The target is a rhamnogalacturonan lyase domain-containing protein from Caballeronia: MPGSVPIRMADPYRHGGHCSLDLVNGQPAPVGRLRVNRQARLEVAGWAFNDVRMPDETNFVLGTSAVQYRAPVARRTSRPDVAEYFKIASLVDSGYDGDFSLSNVPDGTYDVYILMRIKTAVTMCHLRRKLQVTSE

The starting binder is a nanobody of 119 residues: QVQLQESGGGLVQAGGSLRLSCAASGSIDDNFILGWYRQAPGKLRELVAAIFYDGSTIYADSVKGRFTISRDNAKNTVYLQMNSLKAEDTAVYYCNAVVLSIGGTIDYWGQGTQVTVSS

Backbone model:
């Protein structure tokens, strides 16, 4: 994950949106805590939206009370199942996938989010998972 | 395995109110979206309302401002408060629990409860 952002200073973002983490490294994401080796690639897939309008930018975020690691998702992916369930046609583009290096992420336990920007508004959607990054 | 049981349907006059309940048994975690669908005779089943574990909601346009979905996570129960009922709300109402995943949708449905709105 490139870069880090200290969160001891107030970050100008809103909690909100709707999101899901479906797969981690090709496997269904377990409920609660996920363990990953920092030497392995982190592949993620799911869906996320904030509004009927798709965001201009979408980032995967690992965070603690002190620091955030953010990386852009690779692309939006087609999710007609999400659009059909909610009966909102624009959600066909709600999918995301990403493939990230954890080499610059210290060992530890992180909250996991999808960060979405529409124009100047930034929204953080909690994926309701803890990611435990280990060297072993 | 999840089982869903609806209650609270019935006959009501136009302009009246009903409250539907749906009790879930089995393993419901915070990945499940809970919701209500309805199906009138000769029509496709349509989404009425959905509620996420964190309490955020999505409503069909036809029910916004009249219906309210809520959930009690401790009781694994979802509710639909239906106010200002119209004849067009007559349908079988189904409780739904779903996980929308790339590997496939995991969904459960109740047996349905009839709501009939008379003029």
């Amino acid at each position: 994950m490139p870069g880090s952002v200290p969160i001891r200073m107030a970050d100008p973002y809103r909690h909100g949106g709707h999101c899901s983490l479906d797969l981690v490294n090709g496997q269904p994401a377990p409920v609660g805590r996920l363990r990953v080796n920092r030497q392995a690639r982190l592949e993620v897939a799911g869906w996320a939206f904030n509004d009927v309008r798709m965001p201009d930018e979408t980032n995967f975020v690992l965070g603690t009370s002190a620091v955030q690691y953010r990386a852009p998702v690779a692309r939006r992916t087609s999710r007609p199942d999400v659009a059909e369930y909610f009966k909102i046609a624009s959600l066909v583009d709600s999918g995301y996938d990403g493939d990230f290096s954890l080499s610059n992420v210290p060992d530890g336990t992180y909250d996991v989010y999808i960060l979405m920007r529409i124009k100047t508004a930034v929204t953080m959607c909690h994926l309701r998972r803890k990611l435990q990054v280990t060297s072993e | 395995q999840v089982q869903l049981q609806e209650s609270g349907g019935g006959l009501v006059q136009a302009g009246g109110s009903l409250r539907l309940s749906c009790a879930a048994s089995g393993s419901i975690d915070d990945n499940f979206i809970l919701g209500w669908y309805r199906q009138a005779p000769g029509k496709l089943r349509e989404l009425v309302a959905a509620i996420f574990y964190d309490g955020s909601t999505i409503y069909a346009d036809s029910v916004k401002g009249r219906f309210t979905i809520s959930r009690d996570n401790a009781k694994n129960t979802v509710y639909l408060q239906m106010n200002s009922l119209k004849a067009e709300d007559t349908a079988v109402y189904y409780c739904n629990a779903v996980v929308l995943s790339i590997g496939g949708t995991i969904d459960y449905w109740g047996q349905g409860t009839q709501v009939t709105v008379s003029s």

Numbering runs sequentially along each chain, with no antibody scheme. The site on the target has an aromatic patch (His18, Trp47, Phe49, Tyr85 and Phe86), a strand carrying Asp22 and Leu23, and a basic pair, Arg128 and Arg129. The nanobody meets it with all three CDR loops and part of its framework. Every structure and outcome here comes from prediction, and none from measurement. Each step mutates the binder, starting from the best design so far and being compared with it.

Asn31 in CDR1 makes a hydrogen bond to target Arg129. True or false: would mutating asparagine 31 to lysine boost predicted affinity?

Result: False; predicted affinity falls sharply, and the variant cannot be placed reliably on the target. The likely cause is repulsion between lysine's positive charge and the target's arginine pair. Asparagine stays.

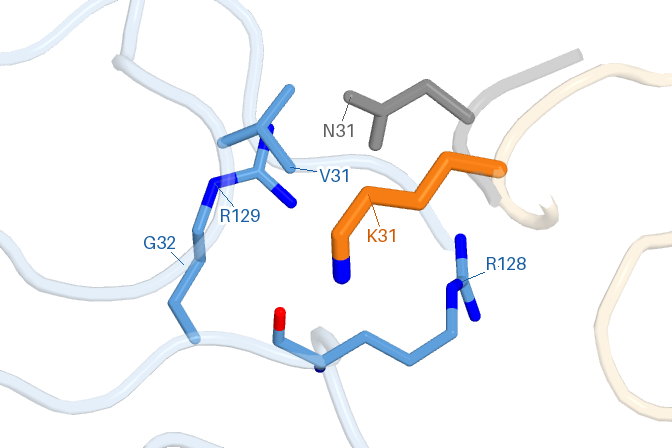
Asparagine 31 (gray) to lysine (orange), overlaid on the earlier pose, with target Val31, Arg128 and Arg129 in blue. These views use one predicted model apiece and draw its polar contacts as dashes; some don't hold up in repeat predictions, and the text doesn't count them.

Thr105 in CDR3 only grazes target Asp81. Does mutating threonine 105 to glutamine improve predicted binding?

Result: No, predicted binding declines steeply, and no dependable pose emerges. So faint a contact does not explain the loss, though the branched threonine may help shape the loop. We keep it.

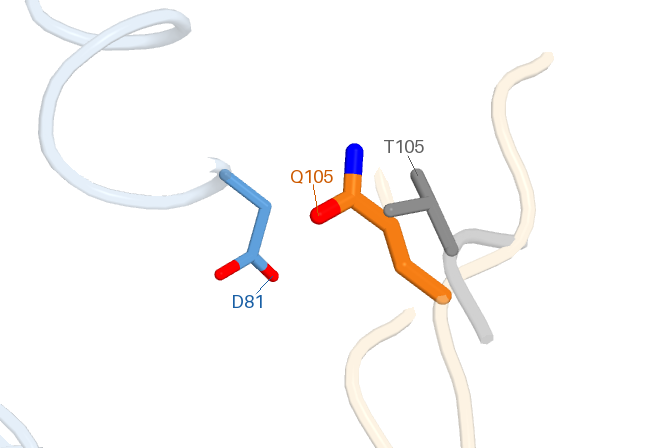
Threonine 105 to glutamine, overlaid on the earlier pose, near target Asp81.

Its neighbor Gly104 has no lasting contact with the target. How does mutating glycine 104 to arginine alter the interaction?

Result: The predicted interaction is enhanced, and Arg104 joins the best design so far. The arginine makes no lasting contact either, so the contacts leave this gain unexplained.

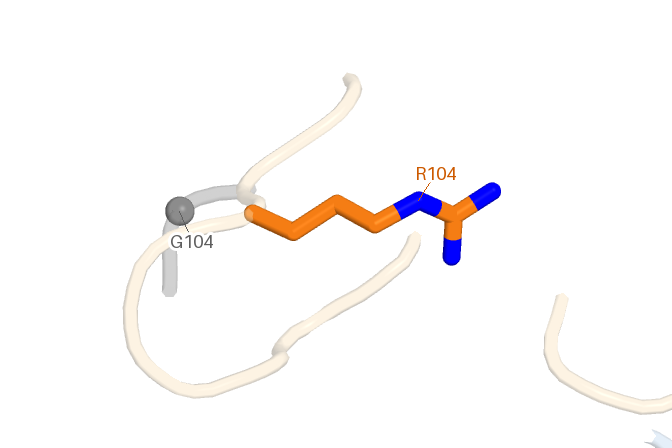
Glycine 104 to arginine, with no target residue close enough to draw.

Return to Asn31 and its hydrogen bond to target Arg129. What is the impact of mutating asparagine 31 to aspartate?

Result: Predicted binding strength increases, and we carry Asp31 forward. It forms salt bridges with both target Arg128 and Arg129. Aspartate is nearly the same shape as asparagine, so the negative charge probably supplies the gain, which also fits the loss with lysine.

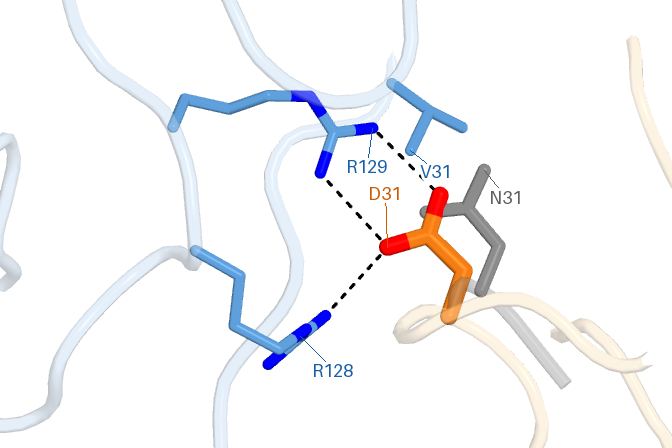
Asparagine 31 to aspartate, beside target Val31, Arg128 and Arg129.

While Asp31 bridges those arginines, binder Asp29 rests against target Val31. True or false: would aspartate 29 to tyrosine, together with aspartate 31 to threonine, raise predicted affinity?

Result: False; predicted affinity drops a long way, so both aspartates stay. Tyr29 finds no stable partner, and Thr31 only brushes target Arg129. Elsewhere, binder Ser56 gains a hydrogen bond to the backbone of target Gly17, and binder Ile102 loses contact with target Arg79. The missing salt bridges are a plausible cause, but this step cannot separate the two mutations.

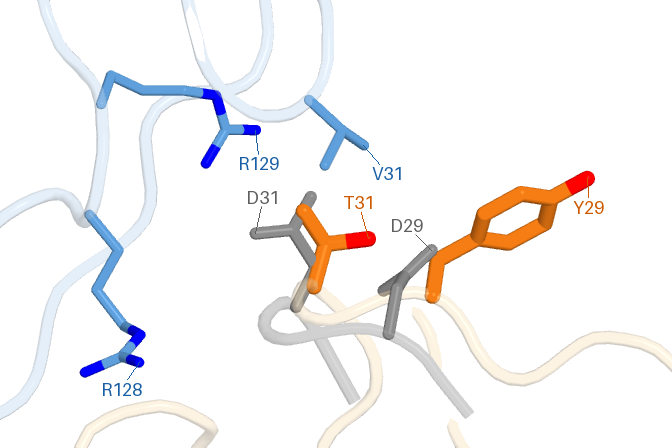
Aspartate 29 to tyrosine and aspartate 31 to threonine, with target Val31, Arg128 and Arg129.

Ser101 in CDR3 lies against target Asp22. Does mutating serine 101 to tyrosine give better predicted binding?

Result: No, predicted binding declines, and serine stays. Tyrosine still meets target Asp22, and binder Ile102 gains contact with target Ala45. The contacts reveal no clear penalty, though the ring may be awkward to accommodate so near the target's strand.

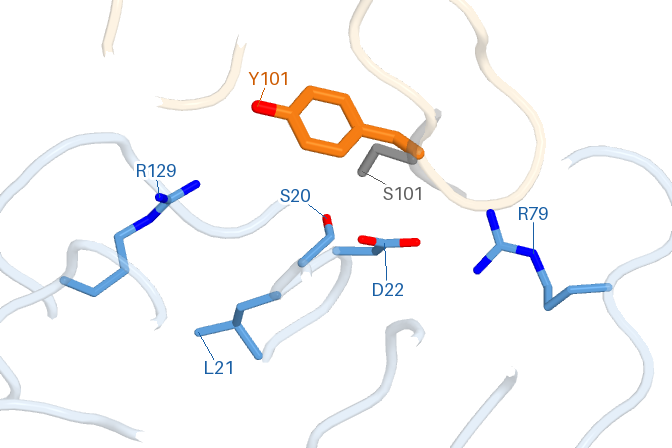
Serine 101 to tyrosine, with target Ser20, Asp22, Arg79 and Arg129.

Ile58 in CDR2 sits against target His18, Phe49 and Phe86. What does mutating isoleucine 58 to valine do to the interaction?

Result: It leaves the modelled interaction about the same, so we retain isoleucine. Valine reaches the same partners, suggesting that a slightly smaller hydrophobic side chain suffices. Binder Ile102 again loses contact with target Arg79, so that loss alone need not be costly.

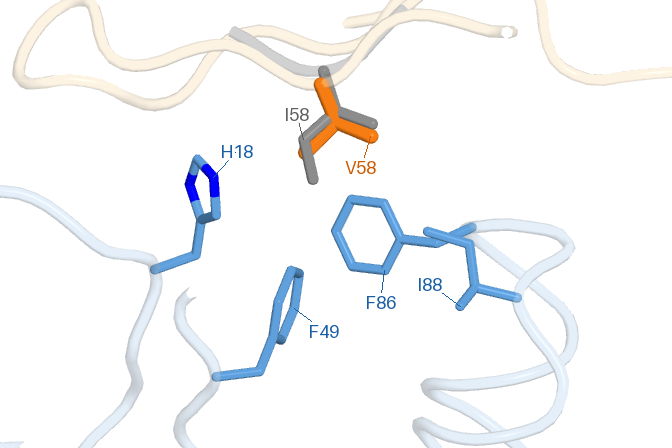
Isoleucine 58 to valine, with target His18, Phe49 and Phe86.

Leu34 in CDR1 makes only glancing contact with target Tyr85. How does mutating leucine 34 to valine affect predicted binding strength?

Result: Predicted binding strength is essentially unaffected, and leucine stays. Valine touches target Tyr85 just as lightly, so this side chain probably contributes little to the interface.

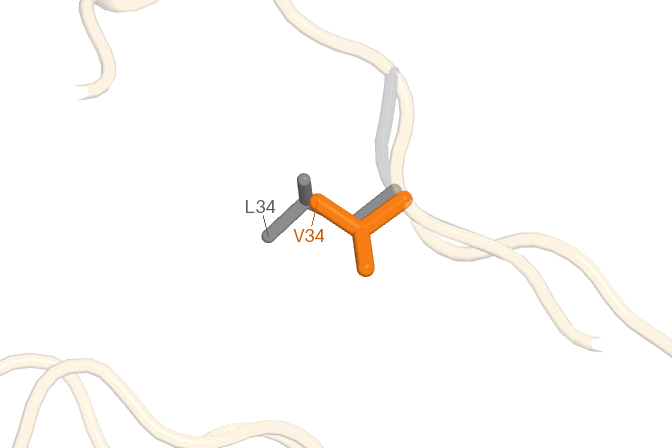
Leucine 34 to valine, with no target residue near enough to draw.

Leu100 in CDR3 nestles among target Trp47, Val82, Tyr85 and Phe86, and its backbone hydrogen-bonds to that tryptophan. True or false: would mutating leucine 100 to glutamine boost predicted affinity?

Result: False; predicted affinity goes far down, with no reliable bound arrangement. Glutamine is similar in size, but its polar amide is probably a poor match for this hydrophobic pocket. We keep leucine.

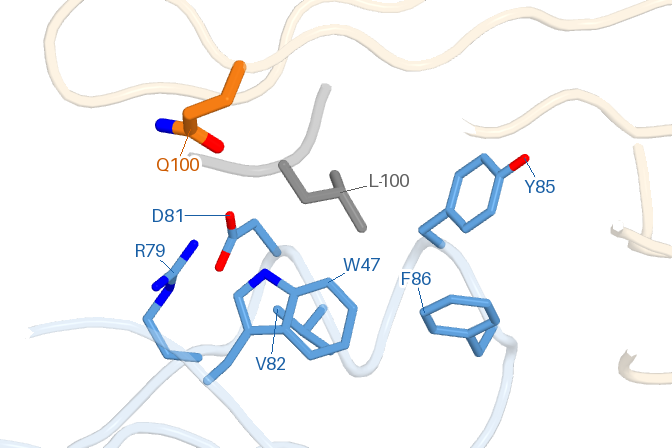
Leucine 100 to glutamine, overlaid on the earlier pose, among target Trp47, Val82, Tyr85 and Phe86.

Gly103 in CDR3 just skims target Pro28. Does predicted binding improve when we mutate glycine 103 to glutamine?

Result: No, predicted binding declines greatly, and glycine stays. The glutamine leans on target Leu23, while binder Ile102 loses target Arg79. Glycine permits backbone angles that other residues resist, and the loop may need that freedom more than an added contact.

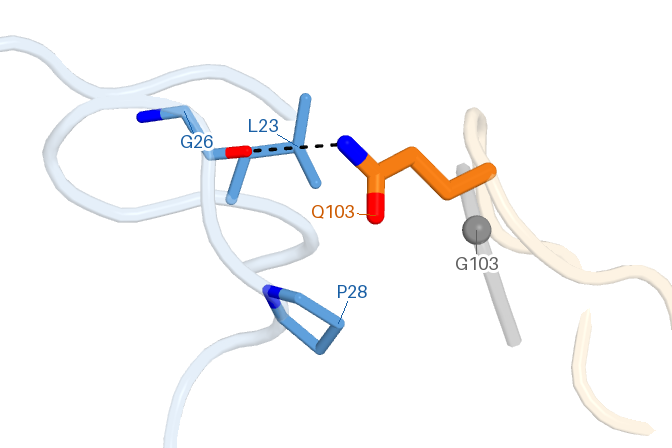
Glycine 103 to glutamine, with target Leu23, Gly26 and Pro28.

Consider Ser101 again, still against target Asp22. How does mutating serine 101 to threonine alter the interaction?

Result: The predicted interaction is greatly diminished, so we keep serine. Threonine still touches target Asp22, but binder Leu100 loses its packing against target Trp47, as does binder Ile102 against target Arg79. The larger tyrosine costs less, so size alone cannot be the reason. Branching right beside the backbone may disturb the neighboring residues.

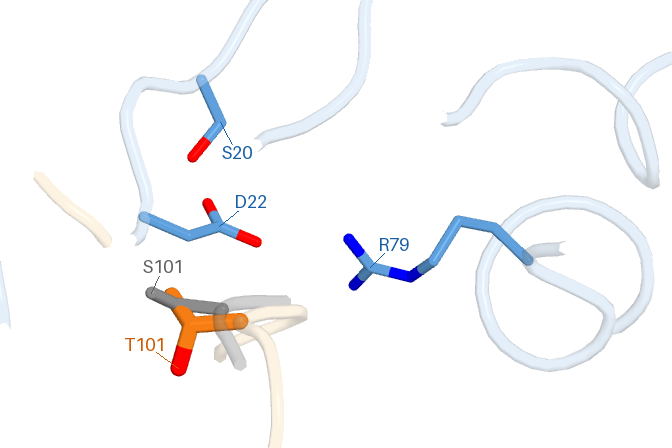
Serine 101 to threonine, with target Ser20, Asp22 and Arg79.

Asp30 in CDR1 rests on target Arg128 and hydrogen-bonds to it through its own backbone, while Asp107 in CDR3 has no consistent target contact. What is the impact of aspartate 30 to glutamate together with aspartate 107 to leucine?

Result: Predicted binding strength increases, and both mutations enter the best design so far. Glu30 makes the same contacts as the aspartate, and Leu107 finds no regular partner on the target. The contacts do not account for the gain, and neither mutation can take the credit alone.

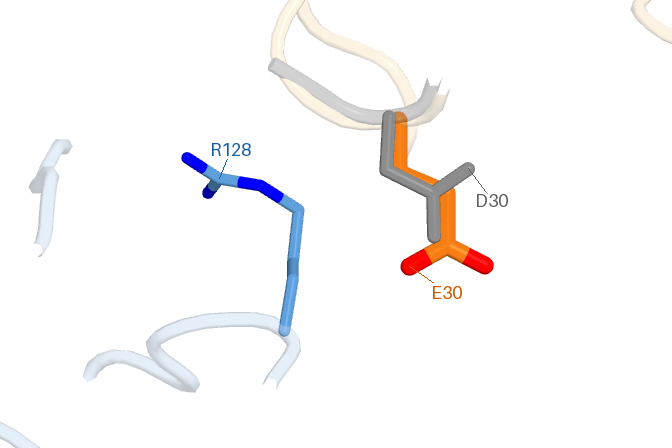
Aspartate 30 to glutamate, beside target Arg128.

Val98 in CDR3 presses against target Tyr85. True or false: would mutating valine 98 to leucine raise predicted affinity?

Result: False; predicted affinity goes down, and valine stays. Leucine still meets target Tyr85, but binder Asn96 loses its packing against that ring, and binder Leu100 loses target Phe86. Binder Arg104 also comes close to the similarly charged target Arg129. The longer side chain seems to nudge CDR3 out of position.

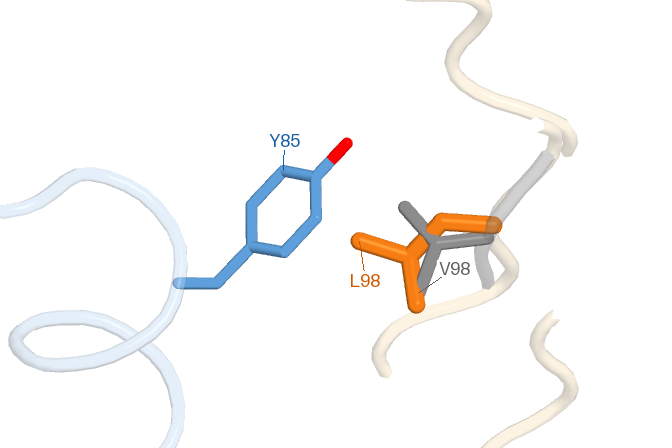
Valine 98 to leucine, beside target Tyr85.

Phe52 in CDR2 lies against target His18, Trp47 and Phe86, and binder Arg104 now grazes target Val31. Does phenylalanine 52 to serine, combined with arginine 104 to aspartate, improve predicted binding?

Result: No, predicted binding declines sharply, and neither mutation is kept. Neither new residue holds a target contact, and the pose shifts. Binder Asp29, Leu47 and Asn96 lose their packing against target Val31, Phe86 and Tyr85, respectively. Removing a ring from the aromatic patch plausibly hurts, but the charge reversal also replaces an arginine that helps, so the blame cannot be divided.

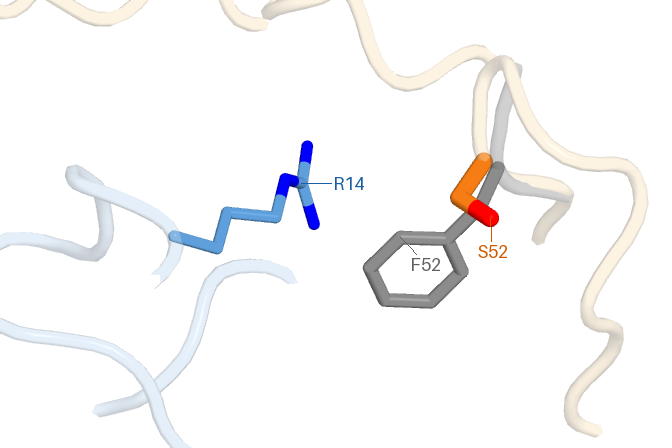
Phenylalanine 52 to serine, with the old binder overlaid on the new pose, near target Arg14.

In the best design so far, Ser101 both touches target Asp22 and hydrogen-bonds to it. What does mutating serine 101 to leucine do to the interaction?

Result: The predicted interaction is diminished, and serine stays. Leucine touches target Asp22 but lacks the hydrogen bond. Binder Leu100 gains packing against target Asp81 and loses it against Trp47. Binder Asp29 loses target Val31, and binder Glu30 its backbone bond to target Arg128. Taken with tyrosine and threonine, this suggests that the position suits a small, unbranched side chain with a hydroxyl.

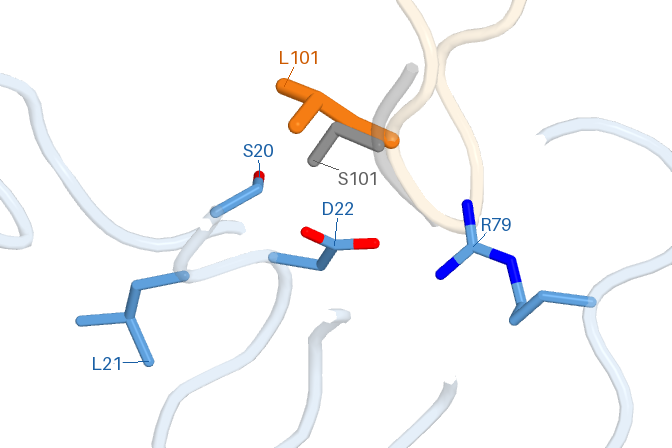
Serine 101 to leucine, with target Ser20, Leu21, Asp22 and Arg79.

Binder Leu100 now sits against target Trp47, Tyr85 and Phe86, and its backbone hydrogen-bonds to target Trp47 and Arg79. What is the impact of mutating leucine 100 to tyrosine?

Result: Predicted binding strength decreases greatly, and the model settles on no trustworthy pose. Tyrosine is probably too bulky or too polar at its tip. Along with glutamine, it points to a pocket that selects for both shape and hydrophobicity. Leucine stays.

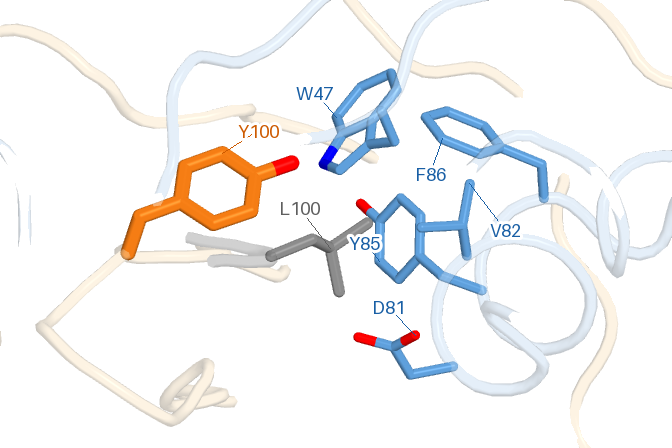
Leucine 100 to tyrosine, overlaid on the earlier pose, among target Trp47, Val82, Tyr85 and Phe86.

Ile102 in CDR3 contacts target Asp22 and Leu23, with a hydrogen bond from its backbone to that aspartate. True or false: would mutating isoleucine 102 to arginine boost predicted affinity?

Result: False; predicted affinity stays about level, and we retain isoleucine. Arginine preserves the backbone bond and the contact with target Leu23. It adds a salt bridge to target Asp97 but lies near the positive target Arg79, so attraction and repulsion may roughly cancel.

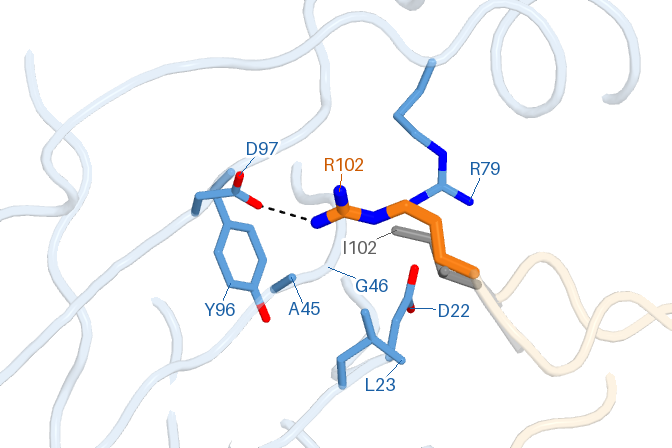
Isoleucine 102 to arginine, with target Asp22, Leu23, Arg79 and Asp97.

The best design overall carries aspartate 30 to glutamate, asparagine 31 to aspartate, glycine 104 to arginine and aspartate 107 to leucine. It is predicted to bind far better than the starting nanobody, and its interface is modelled with confidence.

Its sequence is: QVQLQESGGGLVQAGGSLRLSCAASGSIDEDFILGWYRQAPGKLRELVAAIFYDGSTIYADSVKGRFTISRDNAKNTVYLQMNSLKAEDTAVYYCNAVVLSIGRTILYWGQGTQVTVSS

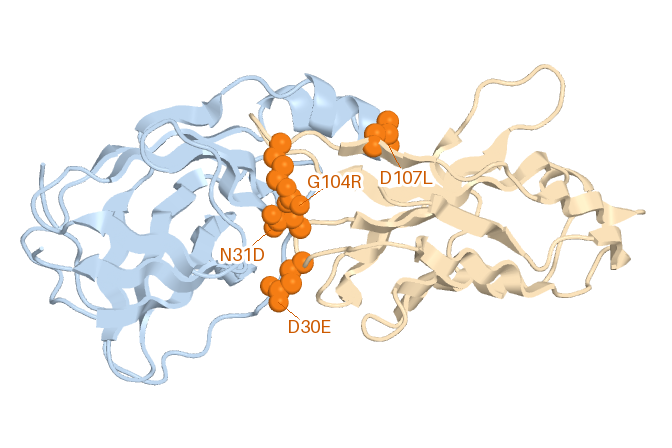
The final complex, with the target pale blue, the binder pale orange and the side chains that differ from the start as orange spheres.

So what does this target want from a binder? The predictions favor hydrophobic side chains fitted closely to its aromatic patch, with leucine at binder position 100 and the compact valine at 98. Binder Ile33, Leu47, Phe52 and Ile58 complete that surface, while Tyr37 and Asn96 hydrogen-bond to target Tyr85. Of these supporting positions, only 58 is tested alone, and valine serves about as well there.

Facing target Arg128 and Arg129, the predictions favor an acidic CDR1, most clearly aspartate at 31. Along target Asp22 and Leu23, they favor serine at binder position 101 and a backbone hydrogen bond from 102, where isoleucine and arginine fare alike. They also favor binder Arg104 and the pairing of Glu30 with Leu107, for reasons the contacts do not show.

They argue against a positive charge at binder position 31, polar or oversized residues at 100, a longer side chain at 98, bulk or branching at 101, and glutamine in place of Gly103 or Thr105. Those two residues hardly meet the target, a reminder that a position with little contact is not necessarily free to change.